Biochemist: The target is bacterial heat shock protein C: MTKPYFHPIVIGEEHFDLSHLEPFSFDIESKLAKRMLTVHVTFSNHCFSRRYKPERHPEGEPILDADTPRPRTFCRTRYRLSKQLPELILGLNHPKCKVTQTAARRNWAYSIKIEDPAGPYYVFFEISRAVQPGRQKQDLNLVVESAYHDDPGEPDPILLGDMAFLILCGKTYLRQPVATKR

The starting minibinder is: MERKLTKEEREFFNRLKDALERLNDENYNKDLSKEEVREKRRAIIEQLRRDFPNLKIEEDDEDDHYSVRVRHVDNPDPKSGLSFSQLKRLAEQ

A model of the two together, with the target as the first chain:
């Protein structure tokens, strides 16, 4: 028996399944590392929630992570858009796919154009070399830290230079310095 | 008719972009802590505030994003500020 990674969210009679955000792995060919690399993907609950603010929290809805310093408010728009996240992450496995540095710590951004709401859908992730390569199935860990649409009036994150995702994977595995083209 | 960046706004944008790119390279290659990154960003912003006294620089430093807006101190509308992405777009015009 396997415990779900995210328990379904229940609001009144509505059930919000989160099985599309179960961790998964995929393989990439890294010419830089001269081998296939296995990438293990996990998702943060920021992919379907936003920072709890009492003035914005819908009355009567549960507070996610209520017993922590960083409680969250379930976001129906983020949840709906998150359904496409596994396909988007698998799509990074293409030599022409570029990702963009952020001004946050070590994360990277990828975006697509969406129709509802119209505009970019941002995906922010961090990628790191697995702690003990060769003793587990994966070579790299990819954590999707957040994903959300461009909402007018929300902060506009700073996006810097870009790099091909497959090059980033290779450099991360080899622990080589990363510098983007501007 | 889309407005152009002033010389001051363009200089500010170029300085901020270059400084953040250098910090991001250092962070990635030296595995800086969140606190070290925030301290270094604060130093960058403080220097920019000194060098551009006619610009009001506003930061938004949250757990999952960092953003900056800038407006001229003479403009009374706090919503008139330009974000980094707006500065970048106008600089490319």

Structural biologist: All structures and binding outcomes here are computed predictions, not experimental measurements.

Biochemist: What does V68P do in the binder's second strand?

Structural biologist: It ranks far lower than the start. V68 rests against the target's I158, whereas the proline candidate has no reliable predicted placement. Proline lacks a backbone NH and probably disrupts the strand.

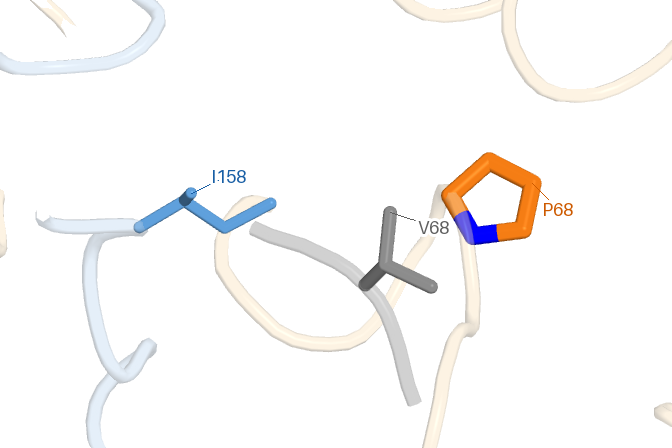
V68P laid onto the earlier design's pose beside target I158, with the old side chain gray, the new one orange and target residues blue. In every panel, a dashed line is a polar contact in that particular model; some don't hold up in repeat predictions, and the text doesn't count them.

Biochemist: And D64E, in the loop before that strand?

Structural biologist: Computed binding goes up sharply, making this the best design so far. Aspartate grazes the target's H46 and S146, while the longer glutamate grazes A104 and E145. Binder H65 gains contact with target P157, but binder N27 and D60 lose contacts. These shifts don't explain so large a gain.

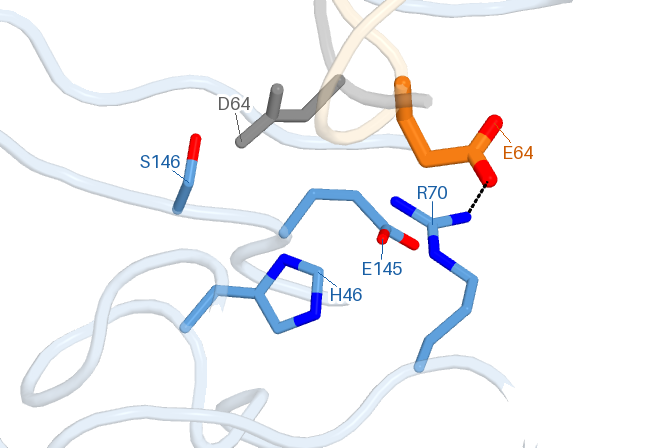
D64E with target H46, R70, E145 and S146.

Biochemist: What about L32F, between the first two helices?

Structural biologist: The ranking is about the same, so leucine stays. Both residues hydrogen-bond to the target's R105 through their backbone, which may be why the side chain matters little.

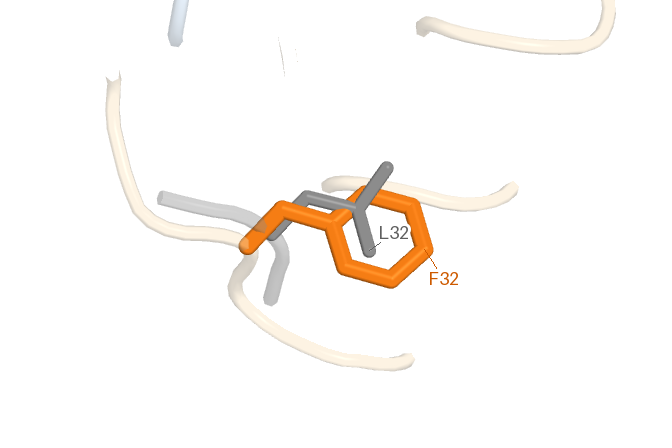
L32F, with no target residue close enough to draw.

Biochemist: How does E21D fare in the first helix?

Structural biologist: Predicted affinity is lower. Glutamate lies against the target's R182, while aspartate only brushes it and L160. The charge is unchanged, so the shorter reach is the likely cost.

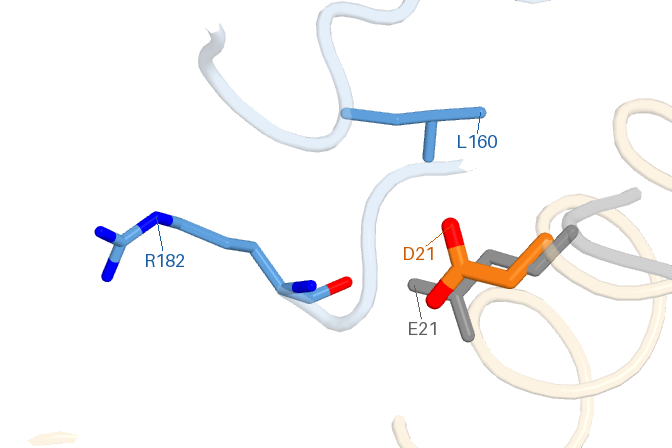
E21D with target L160 and R182.

Biochemist: And Y28F, further along that helix?

Structural biologist: It is predicted to destabilize the complex. The ring still sits against the target's R106 and V178, but the hydrogen bond to W108 disappears with the hydroxyl. That bond seems to matter, and a new contact from binder N27 to target R105 doesn't compensate.

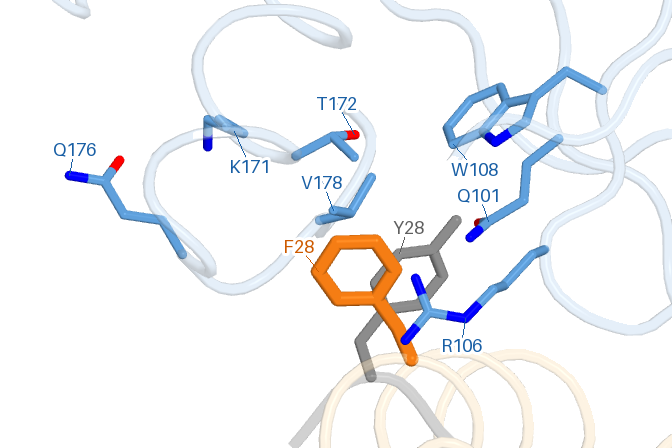
Y28F with nearby target residues, including R106, W108 and V178.

Biochemist: What about the same substitution in the loop before the second strand, Y66F?

Structural biologist: That ranks far lower. Contact with the target's A103 and I158 persists, but the backbone hydrogen bond to I158 is lost, and binder H65 lets go of target F124, S146 and Y148. Binder K88 gains a bond to target L159's backbone. A shifted loop may be responsible, rather than the missing hydroxyl itself.

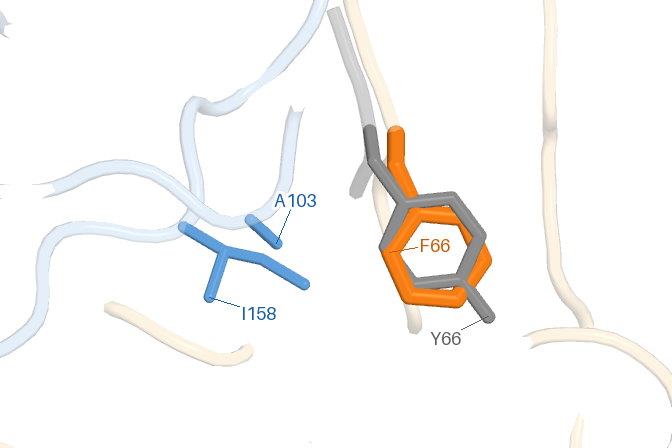
Y66F with target A103 and I158.

Biochemist: What happens with D25P in the first helix?

Structural biologist: Computed binding goes down. Aspartate forms a salt bridge with the target's R182, while proline merely skims V178 and A179. Binder N24 also loses its hydrogen bond to target T102's backbone. Lost charge and helix strain could both contribute.

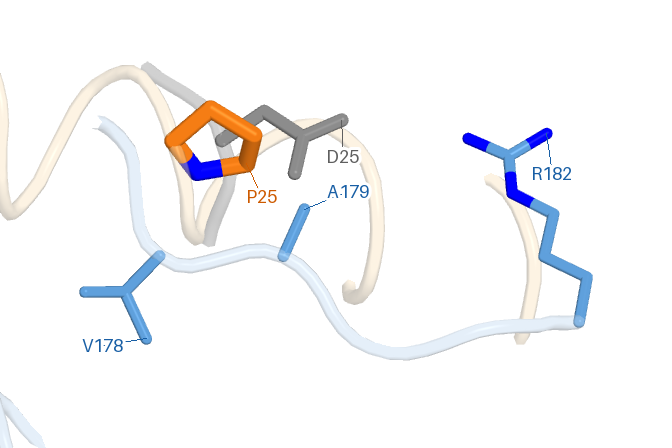
D25P with target V178, A179 and R182.

Biochemist: And a charge at position 28, Y28E?

Structural biologist: The candidate ranks lower. Glutamate forms a salt bridge with the target's R106 and still contacts V178, but like phenylalanine it lacks the bond to W108. Binder Y66 also leaves target A103. Tyrosine's combination of ring and hydroxyl seems the better fit.

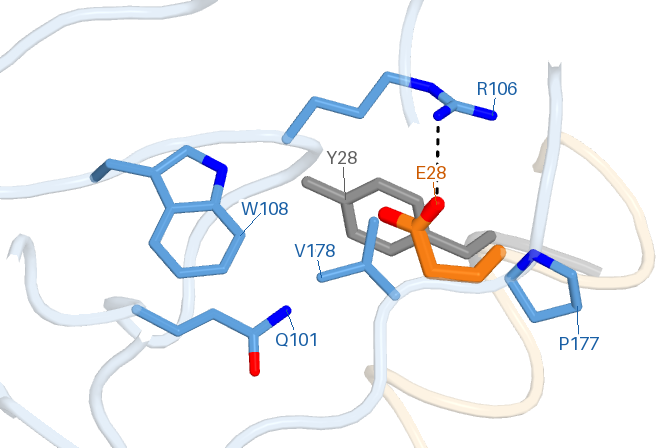
Y28E with nearby target residues, including R106, W108 and V178.

Biochemist: What does Y66I do?

Structural biologist: It is predicted to stabilize the complex, and joins D64E in the best design so far. Isoleucine keeps the contacts with the target's A103 and I158, including the backbone hydrogen bond, and binder K34 gains a salt bridge with target E145. So the hydroxyl is dispensable. Beta branching may favor the extended backbone that pairs with I158.

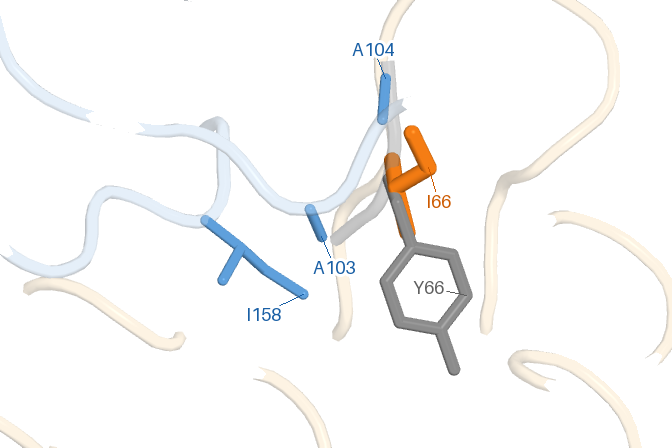
Y66I with target A103, A104 and I158.

Biochemist: And next door, H65Y?

Structural biologist: Predicted affinity is much lower. Histidine nestles against the target's F124 and Y148 and hydrogen-bonds to S146. Tyrosine bonds to Y148 and lies along P155 and P157, abandoning F124 and S146. The larger ring probably doesn't fit the same spot.

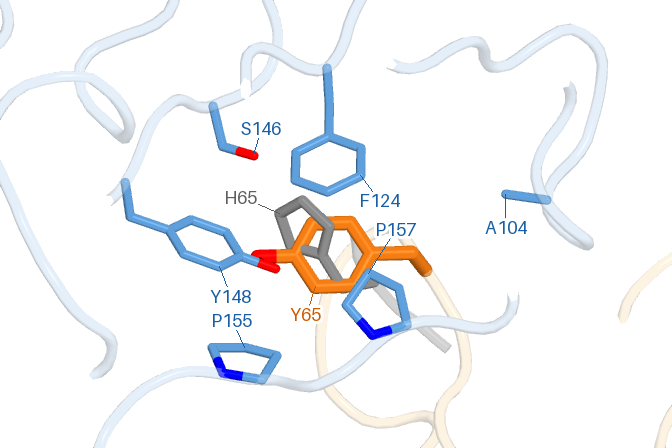
H65Y with nearby target residues, including F124, S146 and Y148.

Biochemist: How about F84M in the third helix?

Structural biologist: It ranks lower. Phenylalanine covers the target's I158 and L160, whereas methionine keeps I158, loses L160 and adds a backbone hydrogen bond to D156. Other contacts come and go, with binder K34 losing target E145. The broad ring seems to suit this hydrophobic patch better than a flexible chain.

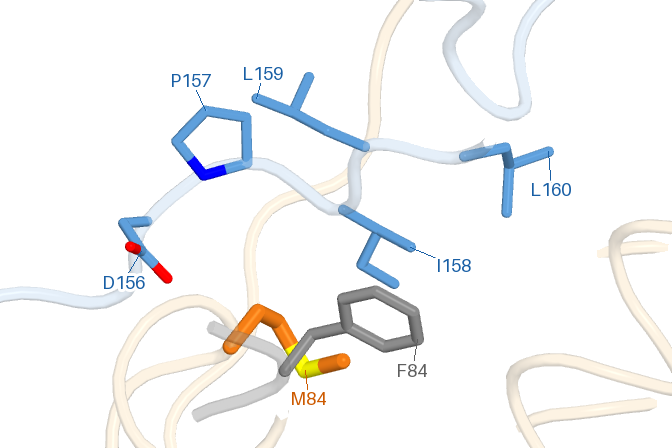
F84M with target residues D156 through L160.

Biochemist: What about D63E, in the loop before the second strand?

Structural biologist: Computed binding is essentially unchanged, and aspartate stays. Either acid forms a salt bridge with the target's R72, suggesting some tolerance for length.

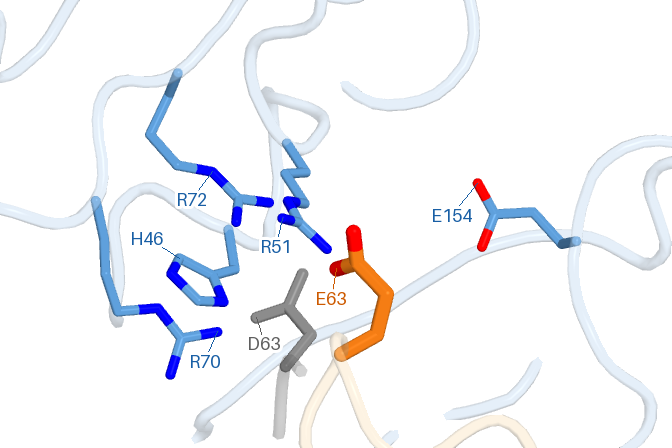
D63E with nearby target residues, including R51 and R72.

Biochemist: And R41K in the second helix?

Structural biologist: It is predicted to destabilize the complex greatly. Arginine hydrogen-bonds to the backbone of target A103, but lysine only grazes A103 and A104. Binder N24 loses its bond to target Q101, and binder K34 its salt bridges with E126 and E145. Arginine's reach and guanidinium group appear to supply something charge alone cannot.

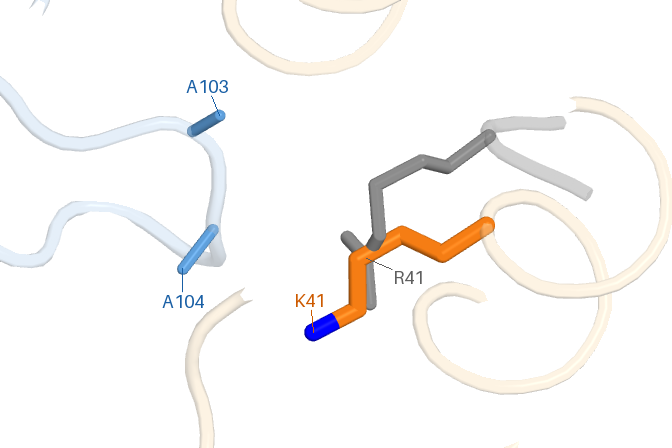
R41K with target A103 and A104.

Biochemist: What does S85A do in the third helix?

Structural biologist: It ranks about level, so serine is retained. Alanine still touches the target's D156 but gives up serine's hydrogen bonds, and binder S83 loses its bond there too. Binder E64 gains salt bridges with target R72 and R78, which might offset the losses.

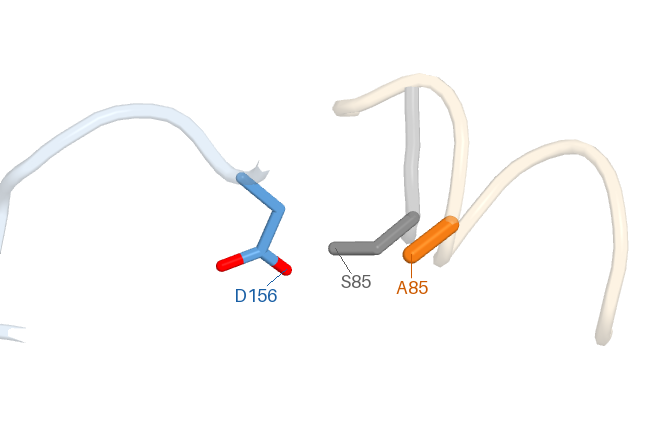
S85A with target D156.

Biochemist: And D31G, in the loop after the first helix?

Structural biologist: Computed binding goes down steeply. Aspartate forms salt bridges with the target's R105 and R106, while glycine hardly reaches R106. Binder N24, K34 and S67 lose contacts too. Either the missing charge or a looser loop could be responsible.

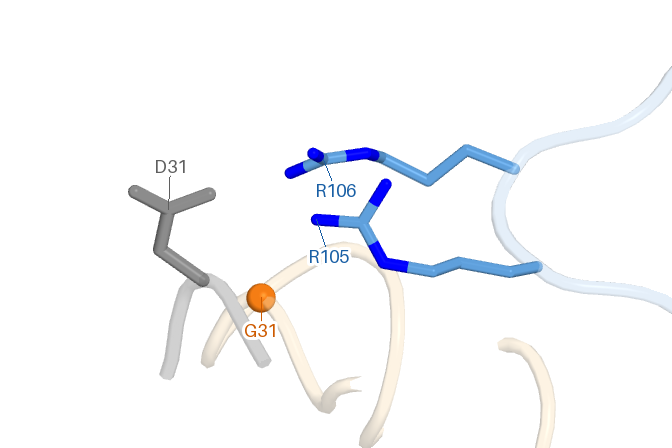
D31G with target R105 and R106.

Biochemist: How does S33P fare in the same loop?

Structural biologist: It ranks lower. Serine and proline both make only glancing contact with the target's R105, so the contacts offer no explanation.

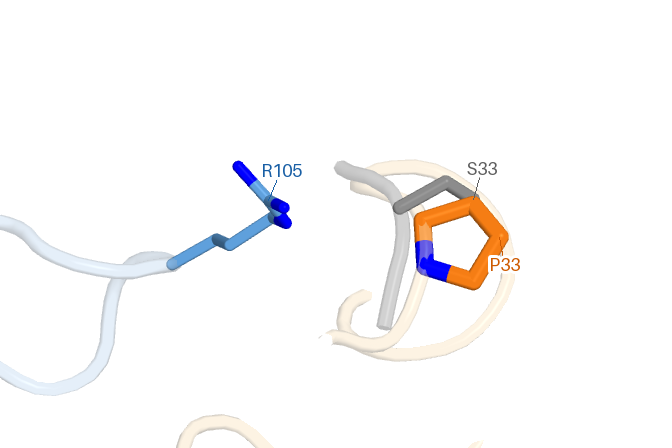
S33P with target R105.

Biochemist: What about D31Q?

Structural biologist: Predicted affinity is far lower. Neutral glutamine loses the salt bridges to the target's R105 and R106 and just brushes R106. Since it lacks glycine's backbone freedom yet fares similarly, lost charge is the likelier shared cause.

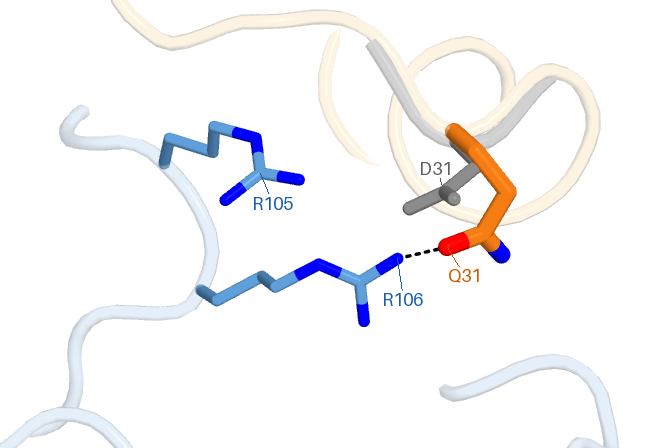
D31Q with target R105 and R106.

Biochemist: And L20K in the first helix?

Structural biologist: It ranks far lower. Leucine sits against the target's A103 and I158, while the lysine candidate cannot be placed with confidence. Burying a charge against those nonpolar residues is probably costly.

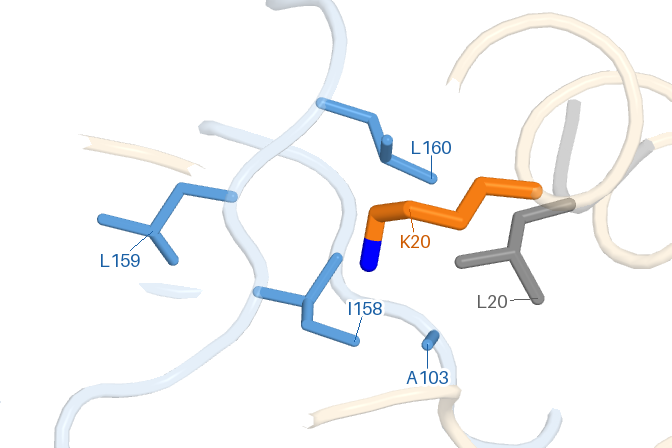
L20K laid onto the earlier design's pose beside target A103, I158, L159 and L160.

Biochemist: Which design is best overall?

Structural biologist: D64E/Y66I, which ranks far higher than the start and has a confidently predicted interface. Its sequence is: MERKLTKEEREFFNRLKDALERLNDENYNKDLSKEEVREKRRAIIEQLRRDFPNLKIEEDDEDEHISVRVRHVDNPDPKSGLSFSQLKRLAEQ

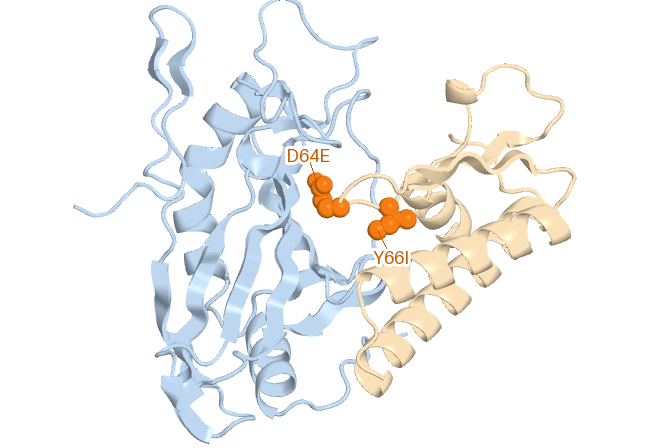
The final complex, with the target pale blue, the binder pale orange and the side chains that differ from the start as orange spheres.

Biochemist: So what does this target want from a binder?

Structural biologist: The predictions favor nonpolar cover for the target's A103, I158 and L160, supplied by binder L20, I66, V68 and F84, with the backbone at 66 bonded to I158.

Around that patch, they favor acids facing the target's arginines: binder D31 for R105 and R106, and E21 and D25 for R182. Glutamate is preferred to aspartate at 64, where in the final design it hydrogen-bonds to target H46. Specific polar groups also appear to matter: the binder's Y28 hydroxyl for W108, R41 guanidinium for the A103 backbone, and H65 imidazole for S146. Binder positions 32, 63 and 85 tolerate the substitutions tried.

The predictions argue against proline at 25, 33 or 68, lysine at 20 and a neutral residue at 31. They also disfavor the seemingly mild swaps E21D, Y28F, R41K, H65Y, Y66F and F84M, each of which gives up a particular contact with the target.